A nanobody against a DUF371 domain-containing protein

The target is a protein containing DUF371, a domain of unknown function. The sequence used, which may cover only one domain, is: MTLEEVVRAQGHENVSGEHASTLEVTSDDFLTPAGDCILAIEADRVPADFDEEFVKACQDANATITATIEADDQNVTVTGTGHPDLSFENDRSHVLRTSDYVDDRTVMVNADAAAGDVDRDLVDALADGSEATLTLSVEHSNE

The site consists mostly of loops, with small contributions from strands. The binder is a nanobody, numbered sequentially along its chain, and starts as: EVQLVESGGGLVQAGGSLRLSCVASGITIRGNLMAWYRQPPGNERDWVATISDDSTNYADSVKGRFTVSRDNAKNTLYLQMNSLEPEDTATYYCWDYYSLIWGQGTLVTVSS

All structures and binding outcomes here are computer predictions, not measurements. Each candidate is compared with its parent, the best design so far.

1. The swap L100G alters a CDR3 leucine that lies against target F30. Predicted binding is reduced, and the starting design remains the parent. Glycine makes no lasting contact, which suggests that nonpolar cover for this aromatic ring is useful.

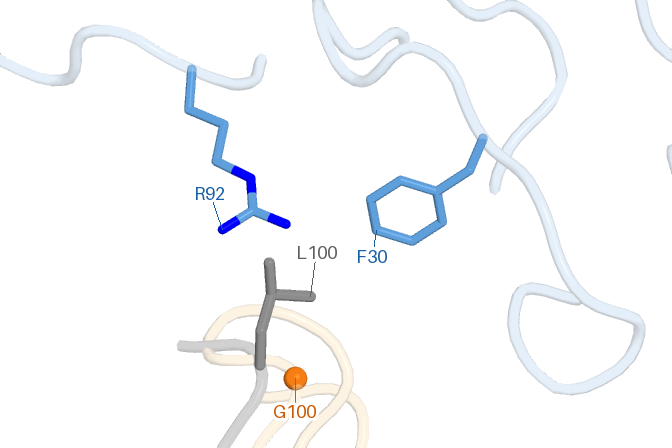
L100G beside target F30 and R92, with the old side chain in gray, the new in orange and target residues in blue. Here and below, any dashes link polar atoms that lie close in one sampled model; a bond that most other predictions lack is treated as absent in the text.

2. S52I replaces a CDR2 serine that rests on target H19 and hydrogen bonds to it through the backbone. The candidate is predicted to bind much more tightly and becomes the parent. Isoleucine keeps those contacts, packs against target T22 and adds a backbone hydrogen bond to target S21, while binder S55 shifts its hydrogen bond from target A20 to S21. The branched side chain probably fills space that serine leaves empty.

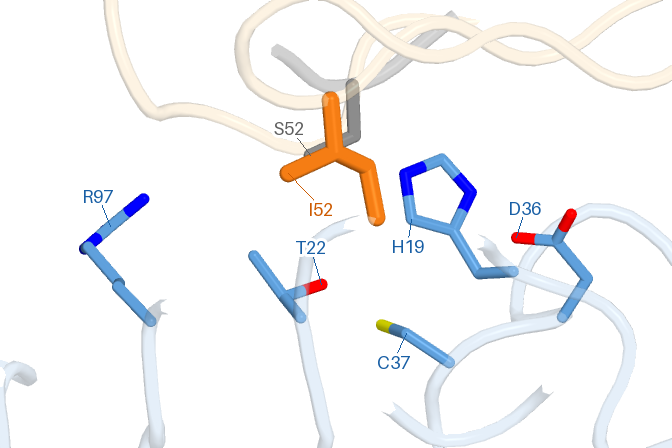
S52I with target H19, T22, D36, C37 and R97.

3. Y97G removes a CDR3 tyrosine that nestles among target F30, A34, G35 and I38 and hydrogen bonds to the backbone of target T32. The candidate comes out far behind in the prediction. Only the position's backbone hydrogen bond to target R92 survives, so the ring appears to anchor the binder in this largely nonpolar patch.

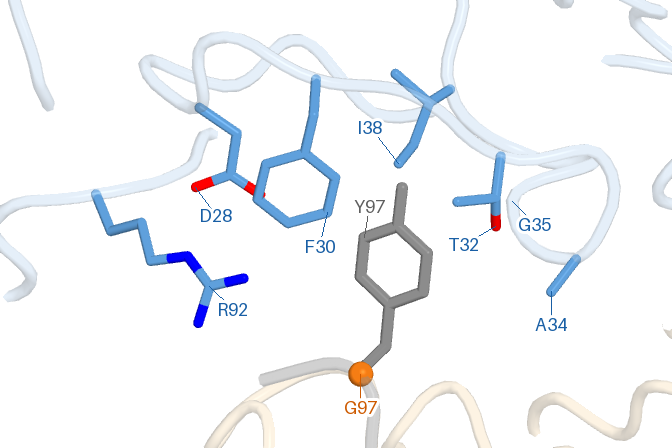
Y97G with target F30, T32, A34, G35, I38 and R92.

4. In CDR1, R30G replaces an arginine that lies along target Y101 and makes a backbone hydrogen bond to it. The swap is expected to reduce affinity sharply. Both contacts vanish, as does the bond from the backbone of binder G31 to target R97. The long side chain may help hold the loop against the target.

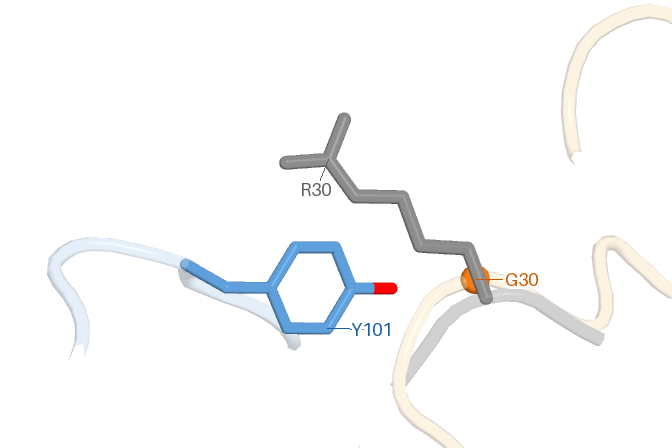
R30G beside target Y101.

5. N57Y changes a CDR2 asparagine that hydrogen bonds to target E18 and D36. Predicted binding is greatly reduced. The model finds no reliable placement for this candidate, so its contacts are unknown. A bulky ring may fit poorly where a compact amide serves the neighbouring carboxylates.

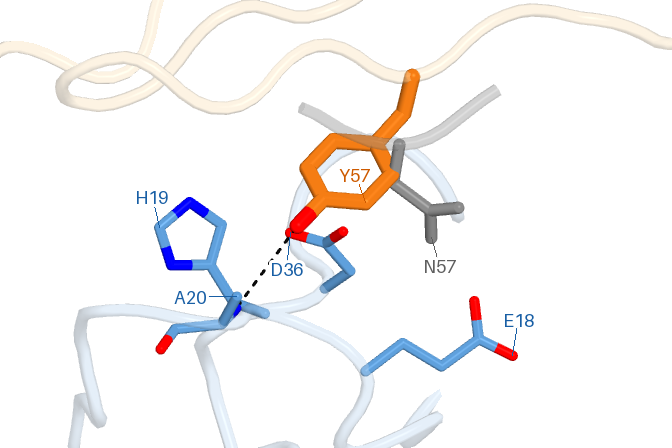
N57Y with target E18, H19, A20 and D36.

6. R30S/I52F changes both the arginine lying on target Y101 and the isoleucine packed against target H19 and T22. The candidate is predicted to bind more weakly. Serine loses Y101, while phenylalanine keeps the packing and reaches target C37 but gives up the backbone bond to target S21. The loss at Y101 echoes R30G, although neither swap can be blamed alone.

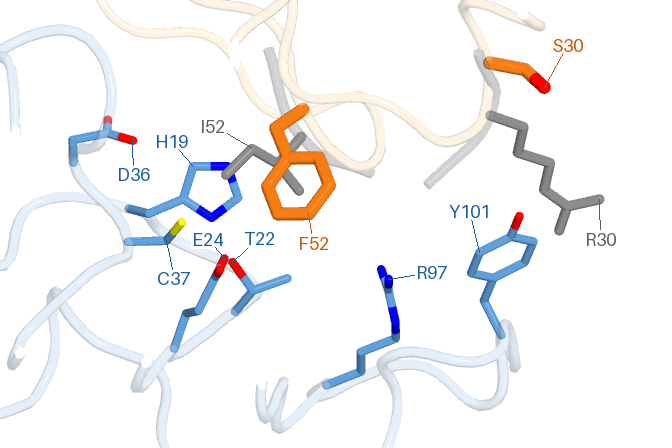
R30S/I52F with target H19, T22, C37, R97 and Y101.

7. W95G removes a CDR3 tryptophan that only grazes target F30, T32 and A34. The candidate falls far behind in the prediction. No dependable binding arrangement emerges, and such light contacts do not explain the result. One possibility is that glycine makes the base of CDR3 too flexible.

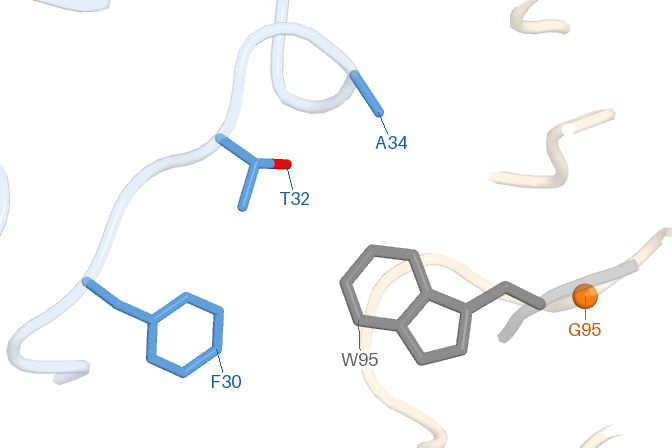
W95G with target F30, T32 and A34.

8. Y98D replaces a CDR3 tyrosine that packs against target R92 and R105 and bonds to R92 through its backbone. A large drop in affinity is expected. Aspartate keeps the backbone bond and forms a salt bridge with R105, but stops packing on R92 and sits close to target E24. Repulsion from that glutamate and loss of the ring probably outweigh the new ion pair.

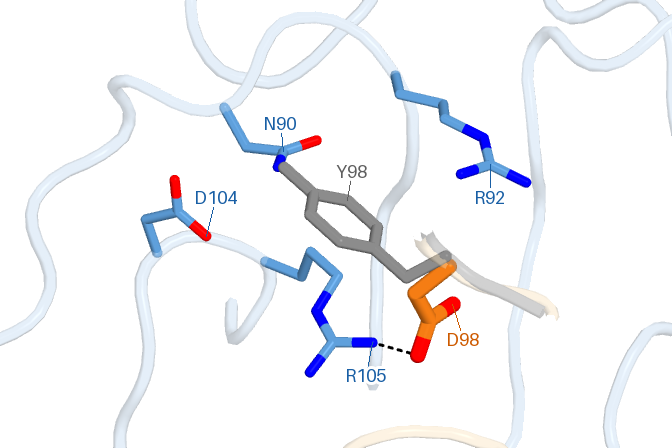
Y98D with target N90, R92, D104 and R105.

9. D53E/S55T alters two CDR2 residues: an aspartate in a salt bridge with target R97, and a serine that touches target H19 and A20 and hydrogen bonds to target S21. Predicted binding is improved, and both swaps pass into the new parent. Glutamate keeps the salt bridge, hydrogen bonds to target S99 and touches target Y101, while threonine adds packing on S21. These gains seem to offset the loss of binder R30's backbone bond to Y101, but this candidate cannot separate the swaps.

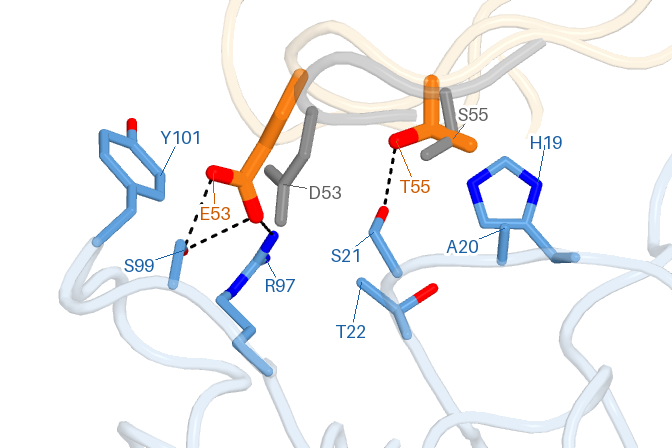
D53E/S55T with target H19, A20, S21, R97, S99 and Y101.

10. I52Q/Y97I replaces the isoleucine now resting on target H19 and C37, along with the tyrosine set among target F30, A34, G35 and I38. The candidate is predicted to bind far more weakly. Glutamine gains hydrogen bonds to target T22 and R105, but isoleucine at 97 retains only the backbone bond to target R92. The resemblance to Y97G points to the missing ring, though glutamine may share the cost.

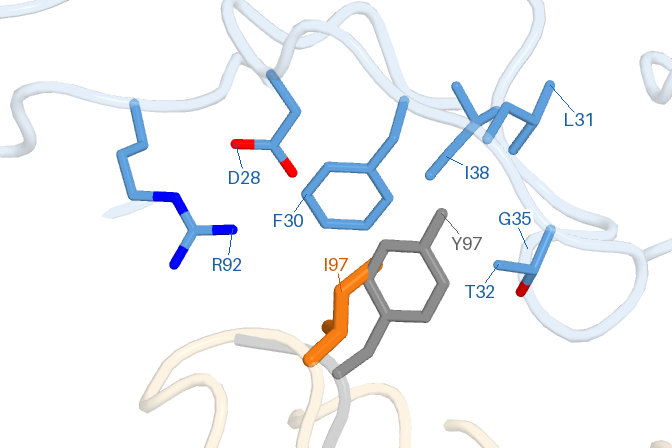
Y97I with target F30, T32, G35, I38 and R92.

11. E53D shortens the glutamate that reaches target R97, S99 and Y101, leaving binder T55 in place. The swap is expected to reduce affinity, so glutamate stays. Aspartate holds the salt bridge but loses S99 and Y101, although binder R30 regains its backbone bond to Y101. With charge unchanged, glutamate's advantage probably lies in its longer reach.

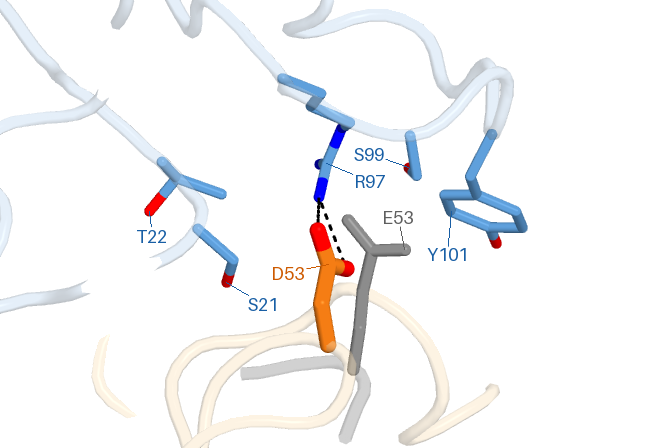
E53D with target R97, S99 and Y101.

12. T55G removes a threonine that packs on target H19, A20 and S21 and hydrogen bonds to S21. The candidate comes out ahead in the prediction and becomes the parent. Glycine bonds to H19 and S21 through its backbone, and binder I52 recovers its own backbone bond to S21. Without this side chain, CDR2 can probably settle closer to the target loop.

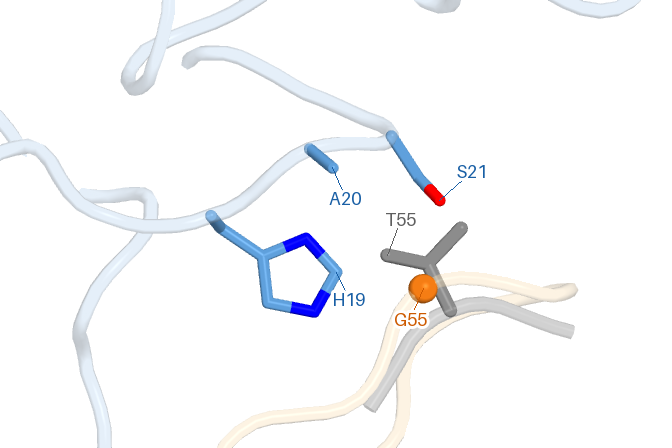
T55G with target H19, A20 and S21.

13. W95D puts an acid in place of the tryptophan that brushes target T32 and A34. Predicted binding is essentially unchanged, and the parent is retained. Aspartate makes no persistent contact, and binder L33 slips off A34. The tryptophan ring therefore seems dispensable, and the earlier W95G result may reflect something particular to glycine.

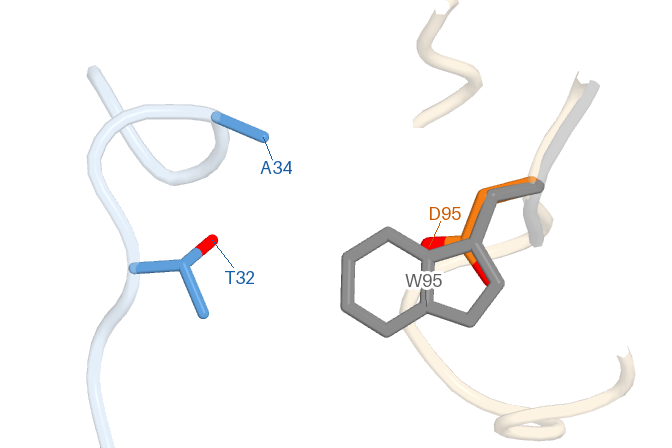
W95D with target T32 and A34.

14. G31M adds a side chain to a CDR1 glycine whose backbone hydrogen bonds to target R97. The swap is expected to reduce affinity considerably. Methionine loses that bond and takes over from binder R30 against target Y101, while binder I52 and G55 lose backbone bonds to target S21 and H19, respectively. The added bulk seems to disturb the seating of both CDR1 and CDR2.

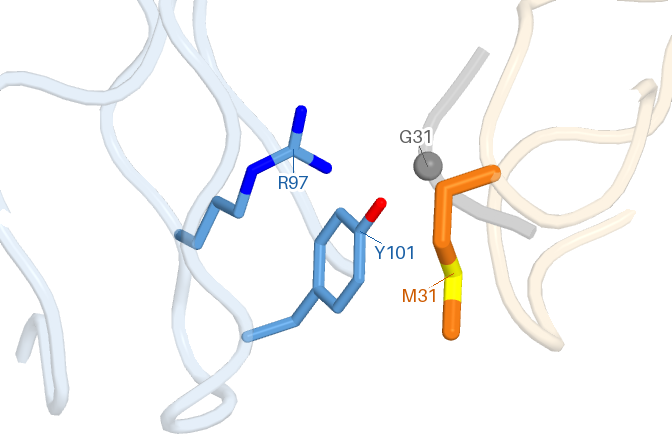
G31M with target R97 and Y101.

15. Y97F/Y98F strips the hydroxyls from two CDR3 tyrosines, the first packed by target F30 and bonded to the backbone of target T32, the second lying on target R105. Predicted binding is much reduced. Binder F98 keeps its predecessor's contacts, whereas F97 loses the T32 bond and the packing on target F30 and I38. The hydroxyl at 97 may position the ring, but neither swap is tested alone.

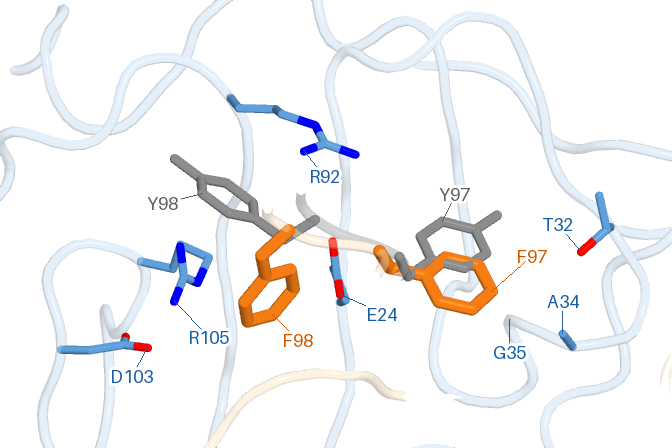
Y97F/Y98F with target T32, A34, G35, R92 and R105.

16. I51L/E53Y changes a CDR2 isoleucine that scarcely meets target H19 and the glutamate that bonds to target R97 and S99. The candidate is predicted to bind much more weakly. Leucine makes no stable contact, and tyrosine rests on target S99 and Y101 without either of glutamate's bonds. Some CDR2 backbone bonds to target H19 and S21 also go. Losing the charge is a plausible cause, though I51L may contribute.

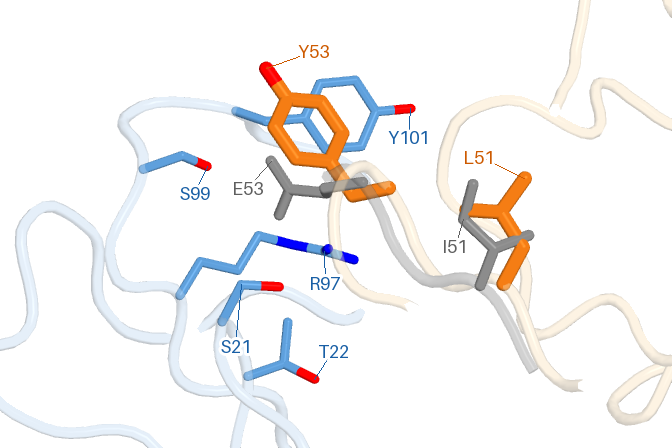
I51L/E53Y with target S21, T22, R97, S99 and Y101.

The best design overall is candidate 12, which carries S52I/D53E/S55G and is predicted to bind far more tightly than the start, with a confidently modelled interface. Its sequence is: EVQLVESGGGLVQAGGSLRLSCVASGITIRGNLMAWYRQPPGNERDWVATIIEDGTNYADSVKGRFTVSRDNAKNTLYLQMNSLEPEDTATYYCWDYYSLIWGQGTLVTVSS

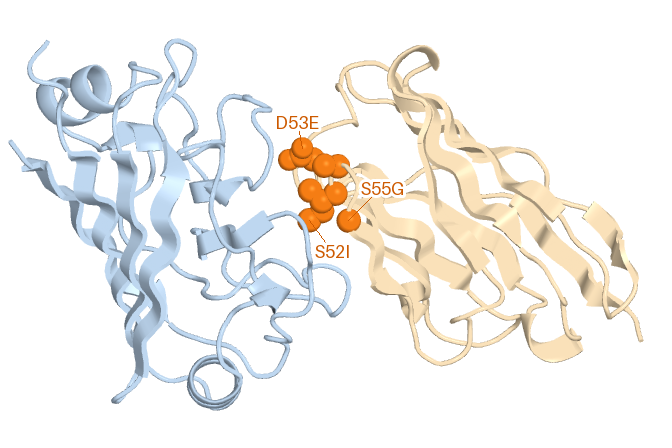
The final complex, with the target in pale blue, the binder in pale orange and side chains that differ from the start as orange spheres.

Against this target, the predictions favor a close-fitting CDR2: a branched nonpolar residue at 52 against target H19 and C37, glutamate at 53 to reach target R97 and S99, glycine at 55 to let the backbone meet target H19 and S21, and asparagine at 57 for target E18 and D36. In CDR3 they favor tyrosine at 97 to fill the patch around target F30 and bond to target T32, an uncharged ring at 98 against target R105, and leucine at 100 on F30. In CDR1 they favor arginine at 30 along target Y101 and glycine at 31 beside target R97. Binder Y37, W47 and T50 also meet the target loop from T32 to A34, and binder N32 bonds to target R105, but their importance is untested.

The predictions argue against added bulk at binder positions 31 and 57, an acid at 98 near target E24, and glycine at 30, 95, 97 or 100. Extra polar contacts are no guarantee of tighter predicted binding, particularly when they come at the expense of a well-packed aromatic ring.